Researcher: What surface does the binder cover?

Modeller: The target is a PAS fold from Legionellaceae. The binder, a nanobody, covers its N-terminal tail, the following helix and a neighbouring strand and loop, where hydrophobic side chains lie among charged ones. All structures here are modelled and all binding outcomes predicted from them, not measured.

Researcher: The target sequence is: MKFNSEEEEKLATFMFQLLDKLLSPNLVCNEIGVILFANKSYKELGTDKPEDKPFWNVYPLQSTVPDYFKQAVEQRVETRSEIAVAERTFIVRVIPVSNILVNESIYMIHFEDITSHHKLILISN

The starting nanobody is: QVQLQESGGGLVQPGGSLRLSCAASGTISDINVMGWYRQAPGKERELVASILNYRITRYAESVEGRFTISRDNVKNTLYLQMNSLKPEDTAMYYCRDKNTDSWGQGTQVTVSS

Co-folded model of the target and the binder:
Amino acid sequence: MKFNSEEEEKLATFMFQLLDKLLSPNLVCNEIGVILFANKSYKELGTDKPEDKPFWNVYPLQSTVPDYFKQAVEQRVETRSEIAVAERTFIVRVIPVSNILVNESIYMIHFEDITSHHKLILISN
Amino acid sequence: QVQLQESGGGLVQPGGSLRLSCAASGTISDINVMGWYRQAPGKERELVASILNYRITRYAESVEGRFTISRDNVKNTLYLQMNSLKPEDTAMYYCRDKNTDSWGQGTQVTVSS
């Protein structure tokens, strides 16, 4: 991925700074899942240097591209999936953000940790 | 505080290649733009290439397709691979960390028969 201008570079830098203030794990990747940016909350789940890898090689680990990501890319739509990873449960959203910065497709991946909510539902039932 | 030191410059024939390195010391931000700039005699310093977060790059039109910027997070080192060098690429090359507005002292690249 590359920028054509200093203004695009500044905008992306600002957007990453804003994403880094979110408490929820977030990352930005290209259409083949290679991480371009991951916020602090995502790095705490996997590794502190996750860039240049498909996100399923970092967190959550899996051998092939997740169906929820593949669907989002192929259909160019937002997808939402509930996934269980060890003792955690997440709602994972894949959000297309392509064509704002350059002629490349970019995806934001947002992880909502619902482990405590999921546990409370089980206990109350 | 970031301190930057360039290396890898030298004399090369047209069509040749060089690889510049910029060693960074100190704390580097996770959200950071680093870049290579050059200044030829009698000209203003100009951007050659920049990289945001190890992956997102920008190139001057004059070097696109010939130069590649990259960054090694483990070594805190910025690289510029320069291929198909031309006499107009002759300049002093500087490394910059835009977050701290820090510059290295430069390394000379001379492309001459």

Numbering runs sequentially along each chain, not by an antibody scheme. The opening round is Ile56→Asp in the binder's CDR2, where isoleucine rests against the target's Met1, Phe3, Phe16 and Leu36. What happens?

Modeller: Computed binding goes down sharply, and no reliable pose emerges. Burying a charge among those hydrophobic residues is probably costly. The starting design stays.

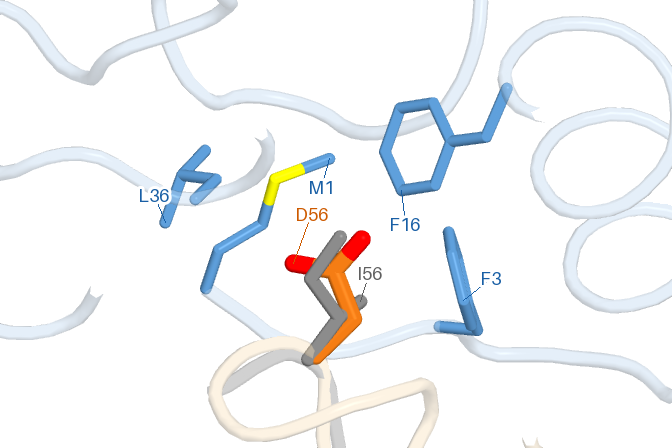
Ile56→Asp laid onto the earlier pose, with the old side chain gray, the new one orange and target Met1, Phe3, Phe16 and Leu36 blue. In every panel, a dashed line is a polar contact in that particular model; some don't hold up in repeat predictions, and the text doesn't count them.

Researcher: What about Ile31→Val + Ile56→Phe? In CDR1, Ile31 touches target Phe16, Gln17, Asp20 and Phe37.

Modeller: Computed binding goes up, making this the running best. Val31 drops Asp20 but adds a backbone hydrogen bond to Gln17. Phe56 keeps isoleucine's partners, and binder Arg55 gains a backbone bond with target Met1. The ring may fill the hydrophobic patch better, though this round cannot separate the mutations.

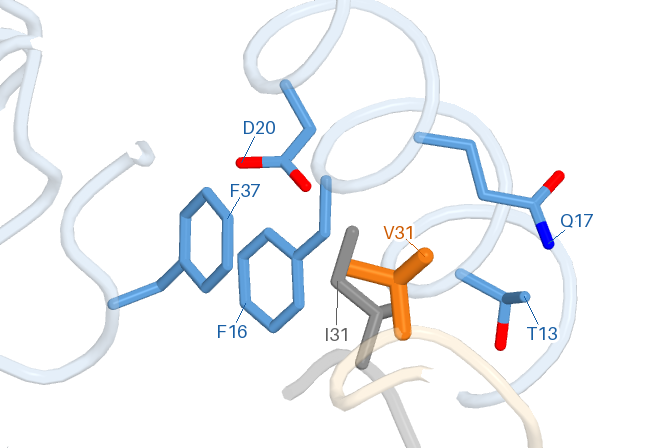
Ile31→Val beside target Phe16, Gln17, Asp20 and Phe37.

Researcher: On that design, Val33→Leu + Leu52→Val + Tyr59→Asp? Val33 in CDR1 meets target Glu9 and Thr13. In CDR2, Leu52 meets target Phe3, Ala12, Thr13 and Phe16, and Tyr59 meets Lys2.

Modeller: The combination is superior by the score and carries forward. Leu33 keeps Glu9, Val52 keeps Phe3 and Phe16, and Asp59 forms a salt bridge with Lys2, while binder Glu64 loses its own. Binder Arg55 gains a hydrogen bond to target Leu36's backbone, and Glu9 gains packing from binder Arg58 but loses its bridge to binder Lys98. The new charge pair may help, but no mutation is isolated.

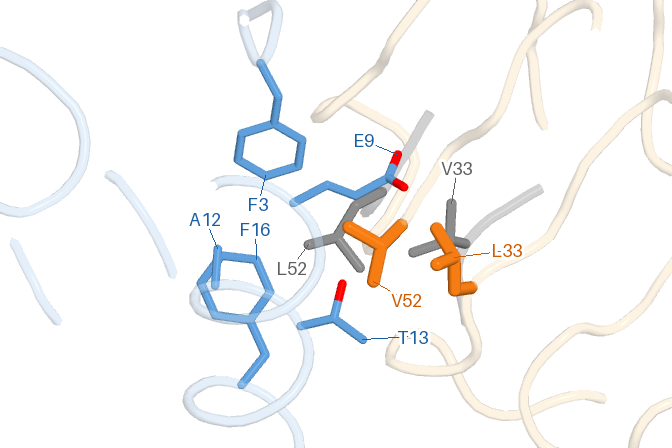
Leu52→Val and Val33→Leu with target Phe3, Glu9, Ala12, Thr13 and Phe16.

Researcher: And Tyr54→Glu? This CDR2 tyrosine lies against target Lys49 and Glu51, hydrogen bonding to the latter.

Modeller: Computed binding rises, giving a new running best. Glu54 only grazes Lys49, binder Asn53 loses its bond to Glu51, and binder Lys98 switches from target Glu6 to Glu9. Attraction to Lys49 is possible, but the contacts do not really explain the gain.

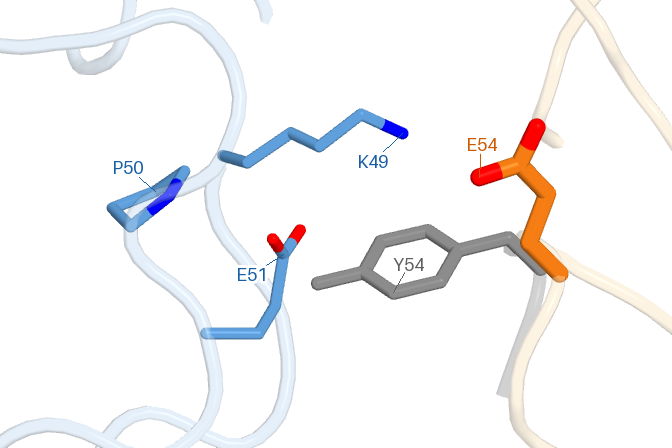
Tyr54→Glu near target Lys49, Pro50 and Glu51.

Researcher: Ser29→His, where the CDR1 serine just brushes target Asp20?

Modeller: Computed binding is about level, so serine stays. Histidine finds no lasting partner, suggesting a peripheral position. Binder Asn53 leaves target Phe37 and the Lys98 bridge to Glu9 disappears, at little apparent cost.

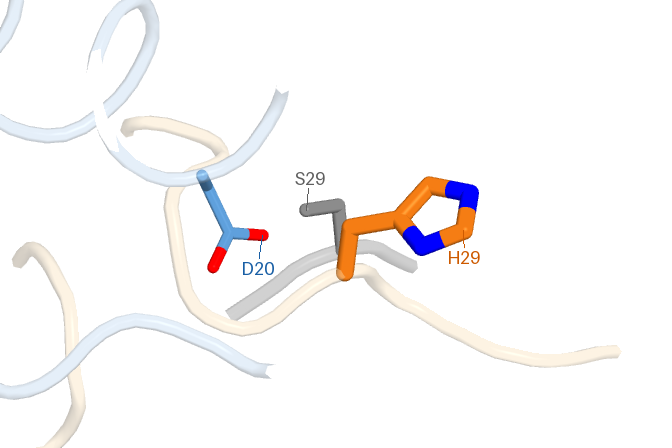
Ser29→His near target Asp20.

Researcher: Val31→Ile + Asn99→Leu? Val31 now touches target Phe16, Gln17, Asp20 and Phe37, and both its backbone and CDR3's Asn99 hydrogen bond to Gln17.

Modeller: That pair is far inferior by the score. Ile31 keeps the packing, but Leu99 hardly reaches Gln17, and both hydrogen bonds vanish. Their loss plausibly outweighs a new bridge from binder Arg55 to target Glu51.

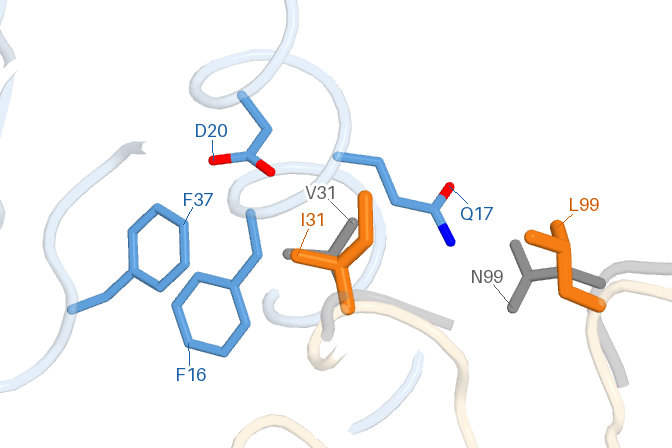
Val31→Ile and Asn99→Leu with target Phe16, Gln17, Asp20 and Phe37.

Researcher: Phe56→Tyr adds a hydroxyl to the ring lying among target Met1, Phe3, Phe16 and Leu36. How does it fare?

Modeller: Computed binding goes down. Tyrosine trades packing against Leu36 for a hydrogen bond to its backbone, which may not repay burying a polar group.

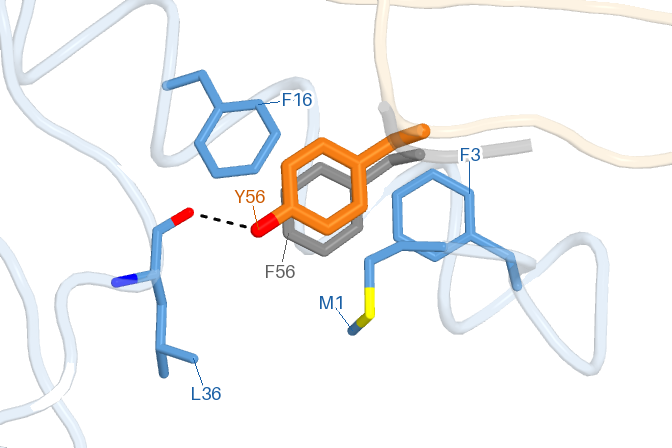
Phe56→Tyr among target Met1, Phe3, Phe16 and Leu36.

Researcher: Thr57→Gln + Arg58→Lys, in CDR2? Thr57 pairs backbone to backbone with target Met1 and Phe3. Arg58 lies along target Phe3, Ser5, Glu6 and Glu9, forming a salt bridge with Glu9.

Modeller: Computed binding falls steeply, with no dependable pose. Lysine keeps the charge, so arginine's broad, flat tip may matter, or branched threonine may hold the backbone extended for pairing.

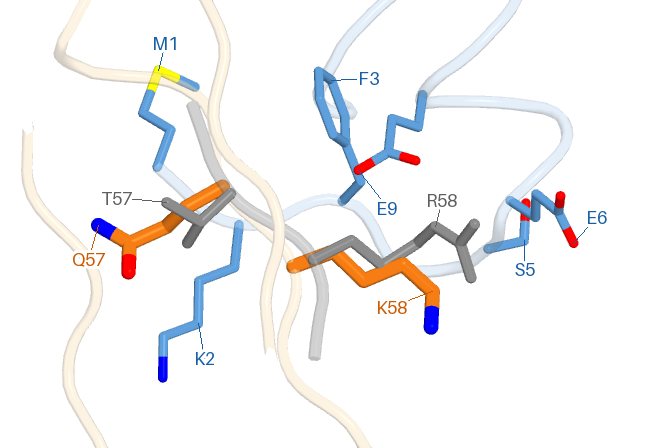
Thr57→Gln and Arg58→Lys with target Met1, Phe3, Ser5, Glu6 and Glu9.

Researcher: Leu33→Met, where leucine rests on target Glu9?

Modeller: By the score it is much inferior to the running best. Methionine touches Glu9 and also Thr13. Binder Asn53 and Lys98 lose the same contacts they lose harmlessly with Ser29→His, so the contacts leave this drop unexplained.

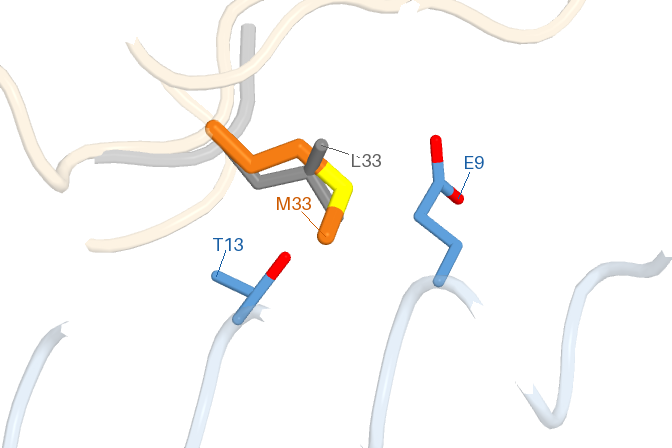
Leu33→Met beside target Glu9 and Thr13.

Researcher: Asp30→Pro in CDR1? The aspartate forms a salt bridge with target Lys43.

Modeller: Computed binding hardly moves, and Asp30 stays. Proline makes no stable contact, so that bridge probably contributes little.

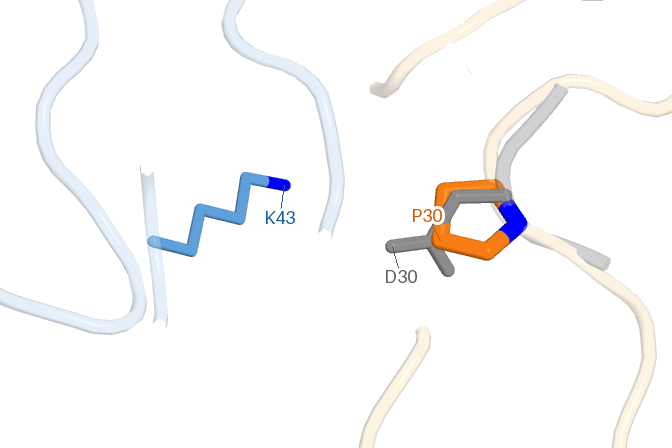
Asp30→Pro near target Lys43.

Researcher: Glu54→Thr + Arg55→Asn + Phe56→Ile? Glu54 skims target Lys49, and Phe56 occupies the hydrophobic patch. Arg55 bonds to the backbones of target Met1 and Leu36, leans on Glu51 and bridges to Asp52.

Modeller: Computed binding goes down a long way. Thr54 brushes Glu51. Asn55 hydrogen bonds to Leu36 and Asp52 but lacks the salt bridge and Met1 bond, and Ile56 misses Leu36. Binder Asp30 also nears the like-charged target Asp20. Any of these could contribute.

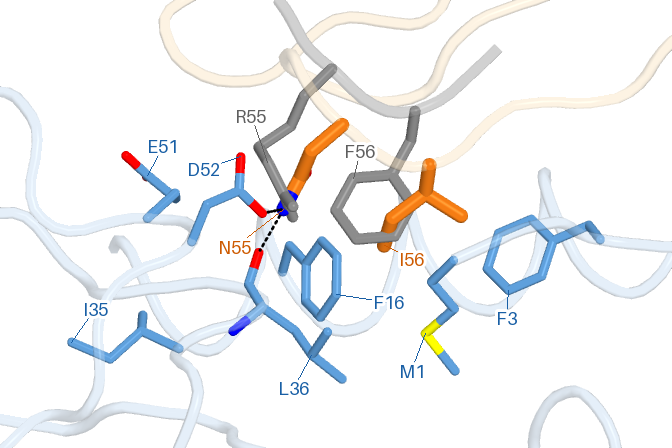
Arg55→Asn and Phe56→Ile with target Met1, Phe3, Phe16, Leu36, Glu51 and Asp52.

Researcher: Val31→Ile + Asn53→Phe + Phe56→Ile? Asn53 in CDR2 shares target Phe37 with Val31, while Phe56 sits in its patch.

Modeller: This is far inferior by the score and cannot be placed with confidence. Larger side chains might crowd Phe37, or losing the ring at 56 might suffice.

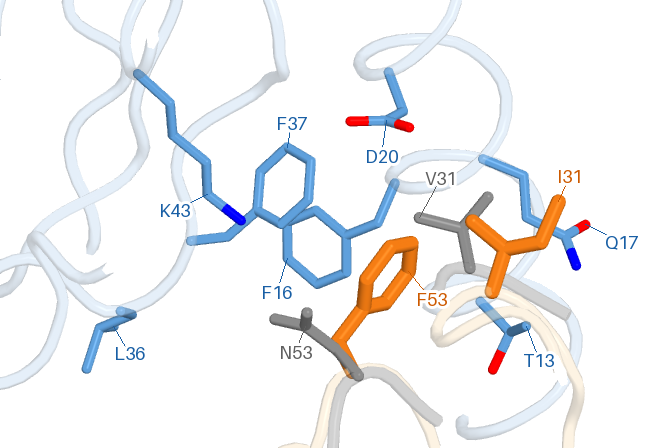
Val31→Ile and Asn53→Phe near target Phe16, Gln17, Asp20, Leu36 and Phe37.

Researcher: Val31→Leu + Arg55→Asn + Asp59→Tyr? Val31 sits against the target's helix and Phe37, while Arg55 and Asp59 pair with target Asp52 and Lys2.

Modeller: Computed binding drops heavily, and the pose is uncertain. Removing both charged partners is a plausible cause, though leucine may also fit poorly.

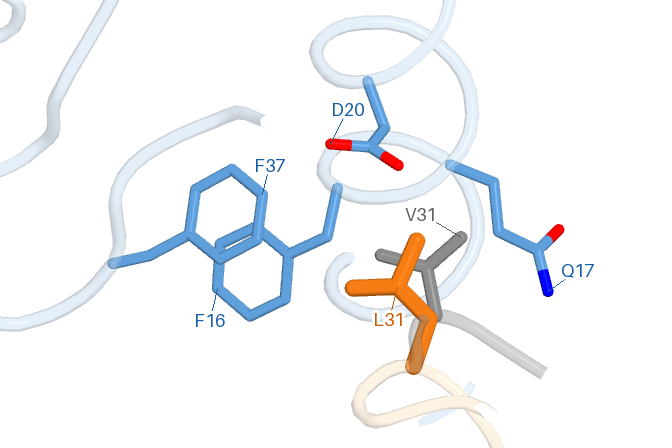
Val31→Leu beside target Phe16, Gln17, Asp20 and Phe37.

Researcher: What of Phe56→Leu alone, against target Met1, Phe3, Phe16 and Leu36?

Modeller: It is inferior by the score. Leucine holds the other partners but loses Leu36, suggesting that it spans the patch less fully.

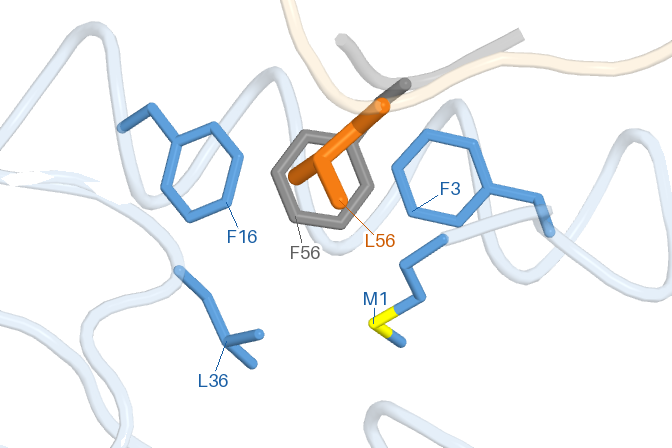
Phe56→Leu among target Met1, Phe3, Phe16 and Leu36.

Researcher: And Phe56→Ile, returning the starting residue to that same patch?

Modeller: Computed binding goes down greatly, with no trustworthy pose. This isolates phenylalanine's advantage in the running best. Its large, flat, nonpolar face probably suits the patch better than a branched chain.

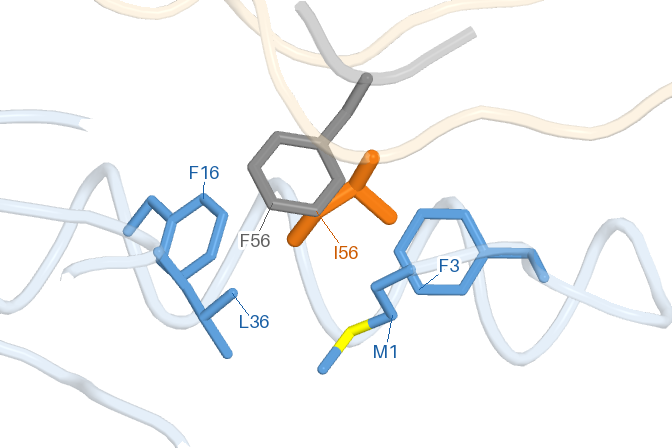
Phe56→Ile among target Met1, Phe3, Phe16 and Leu36.

Researcher: Arg58→Asn + Asn99→Gln? Arg58 stretches from target Phe3 to Glu9, and Asn99 bonds to target Gln17.

Modeller: The result is much inferior by the score. Gln99 keeps its hydrogen bond, whereas Asn58 only skims Phe3, Glu6 and Glu9, and Glu9 loses its bridges from binder positions 58 and 98. That points toward the missing arginine without proving it.

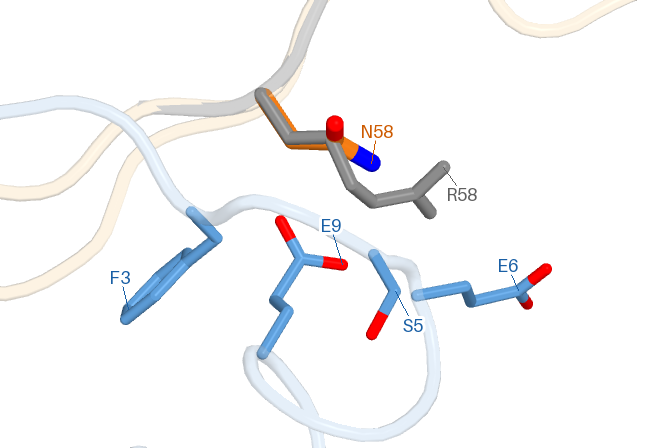
Arg58→Asn with target Phe3, Ser5, Glu6 and Glu9.

Researcher: Leu33→Gln + Arg55→His? Leu33 touches target Glu9, and Arg55 links target Met1, Leu36, Glu51 and Asp52.

Modeller: Computed binding falls sharply. Gln33 adds a hydrogen bond to Glu9, which loses binder Lys98. His55 keeps Met1 and Glu51, but loses Leu36 and holds Asp52 by a hydrogen bond instead of a salt bridge. Shorter, mostly neutral histidine may be a poor substitute, though either mutation could be responsible.

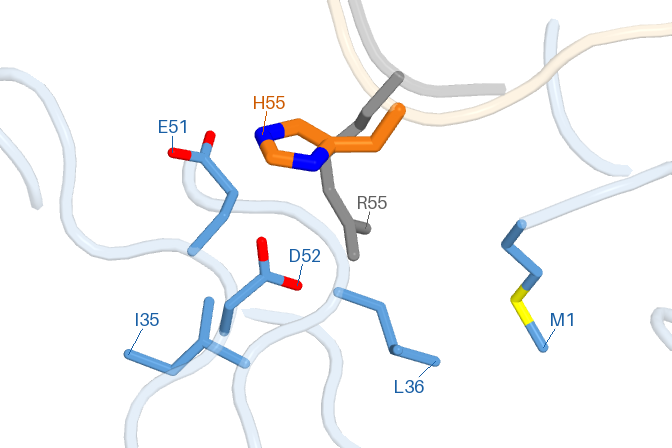
Arg55→His with target Met1, Ile35, Leu36, Glu51 and Asp52.

Researcher: Which design is best overall?

Modeller: The one carrying Ile31→Val + Val33→Leu + Leu52→Val + Tyr54→Glu + Ile56→Phe + Tyr59→Asp. It is far superior to the start by the score, with a confidently predicted interface.

Its sequence is: QVQLQESGGGLVQPGGSLRLSCAASGTISDVNLMGWYRQAPGKERELVASIVNERFTRDAESVEGRFTISRDNVKNTLYLQMNSLKPEDTAMYYCRDKNTDSWGQGTQVTVSS

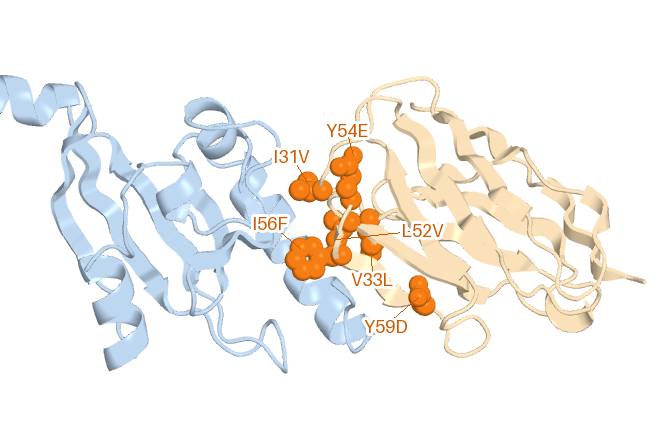
The final complex, with the target pale blue, the binder pale orange and side chains that differ from the start as orange spheres.

Researcher: So what does this target want from a binder?

Modeller: Most clearly, the predictions favor phenylalanine at binder position 56, against target Met1, Phe3, Phe16 and Leu36. Single mutations also favor leucine over methionine at 33 and glutamate over tyrosine at 54, for unclear reasons. Positions 29 and 30 appear tolerant.

Combined mutations suggest keeping binder Arg55, Arg58 and Asp59 opposite target Asp52, Glu9 and Lys2, with Thr57 pairing along the target's tail. They also support compact valines at 31 and 52, and hydrogen bonds to target Gln17. The predictions argue against shortening those arginines or putting a charged, hydroxyl-bearing or smaller aliphatic side chain at 56.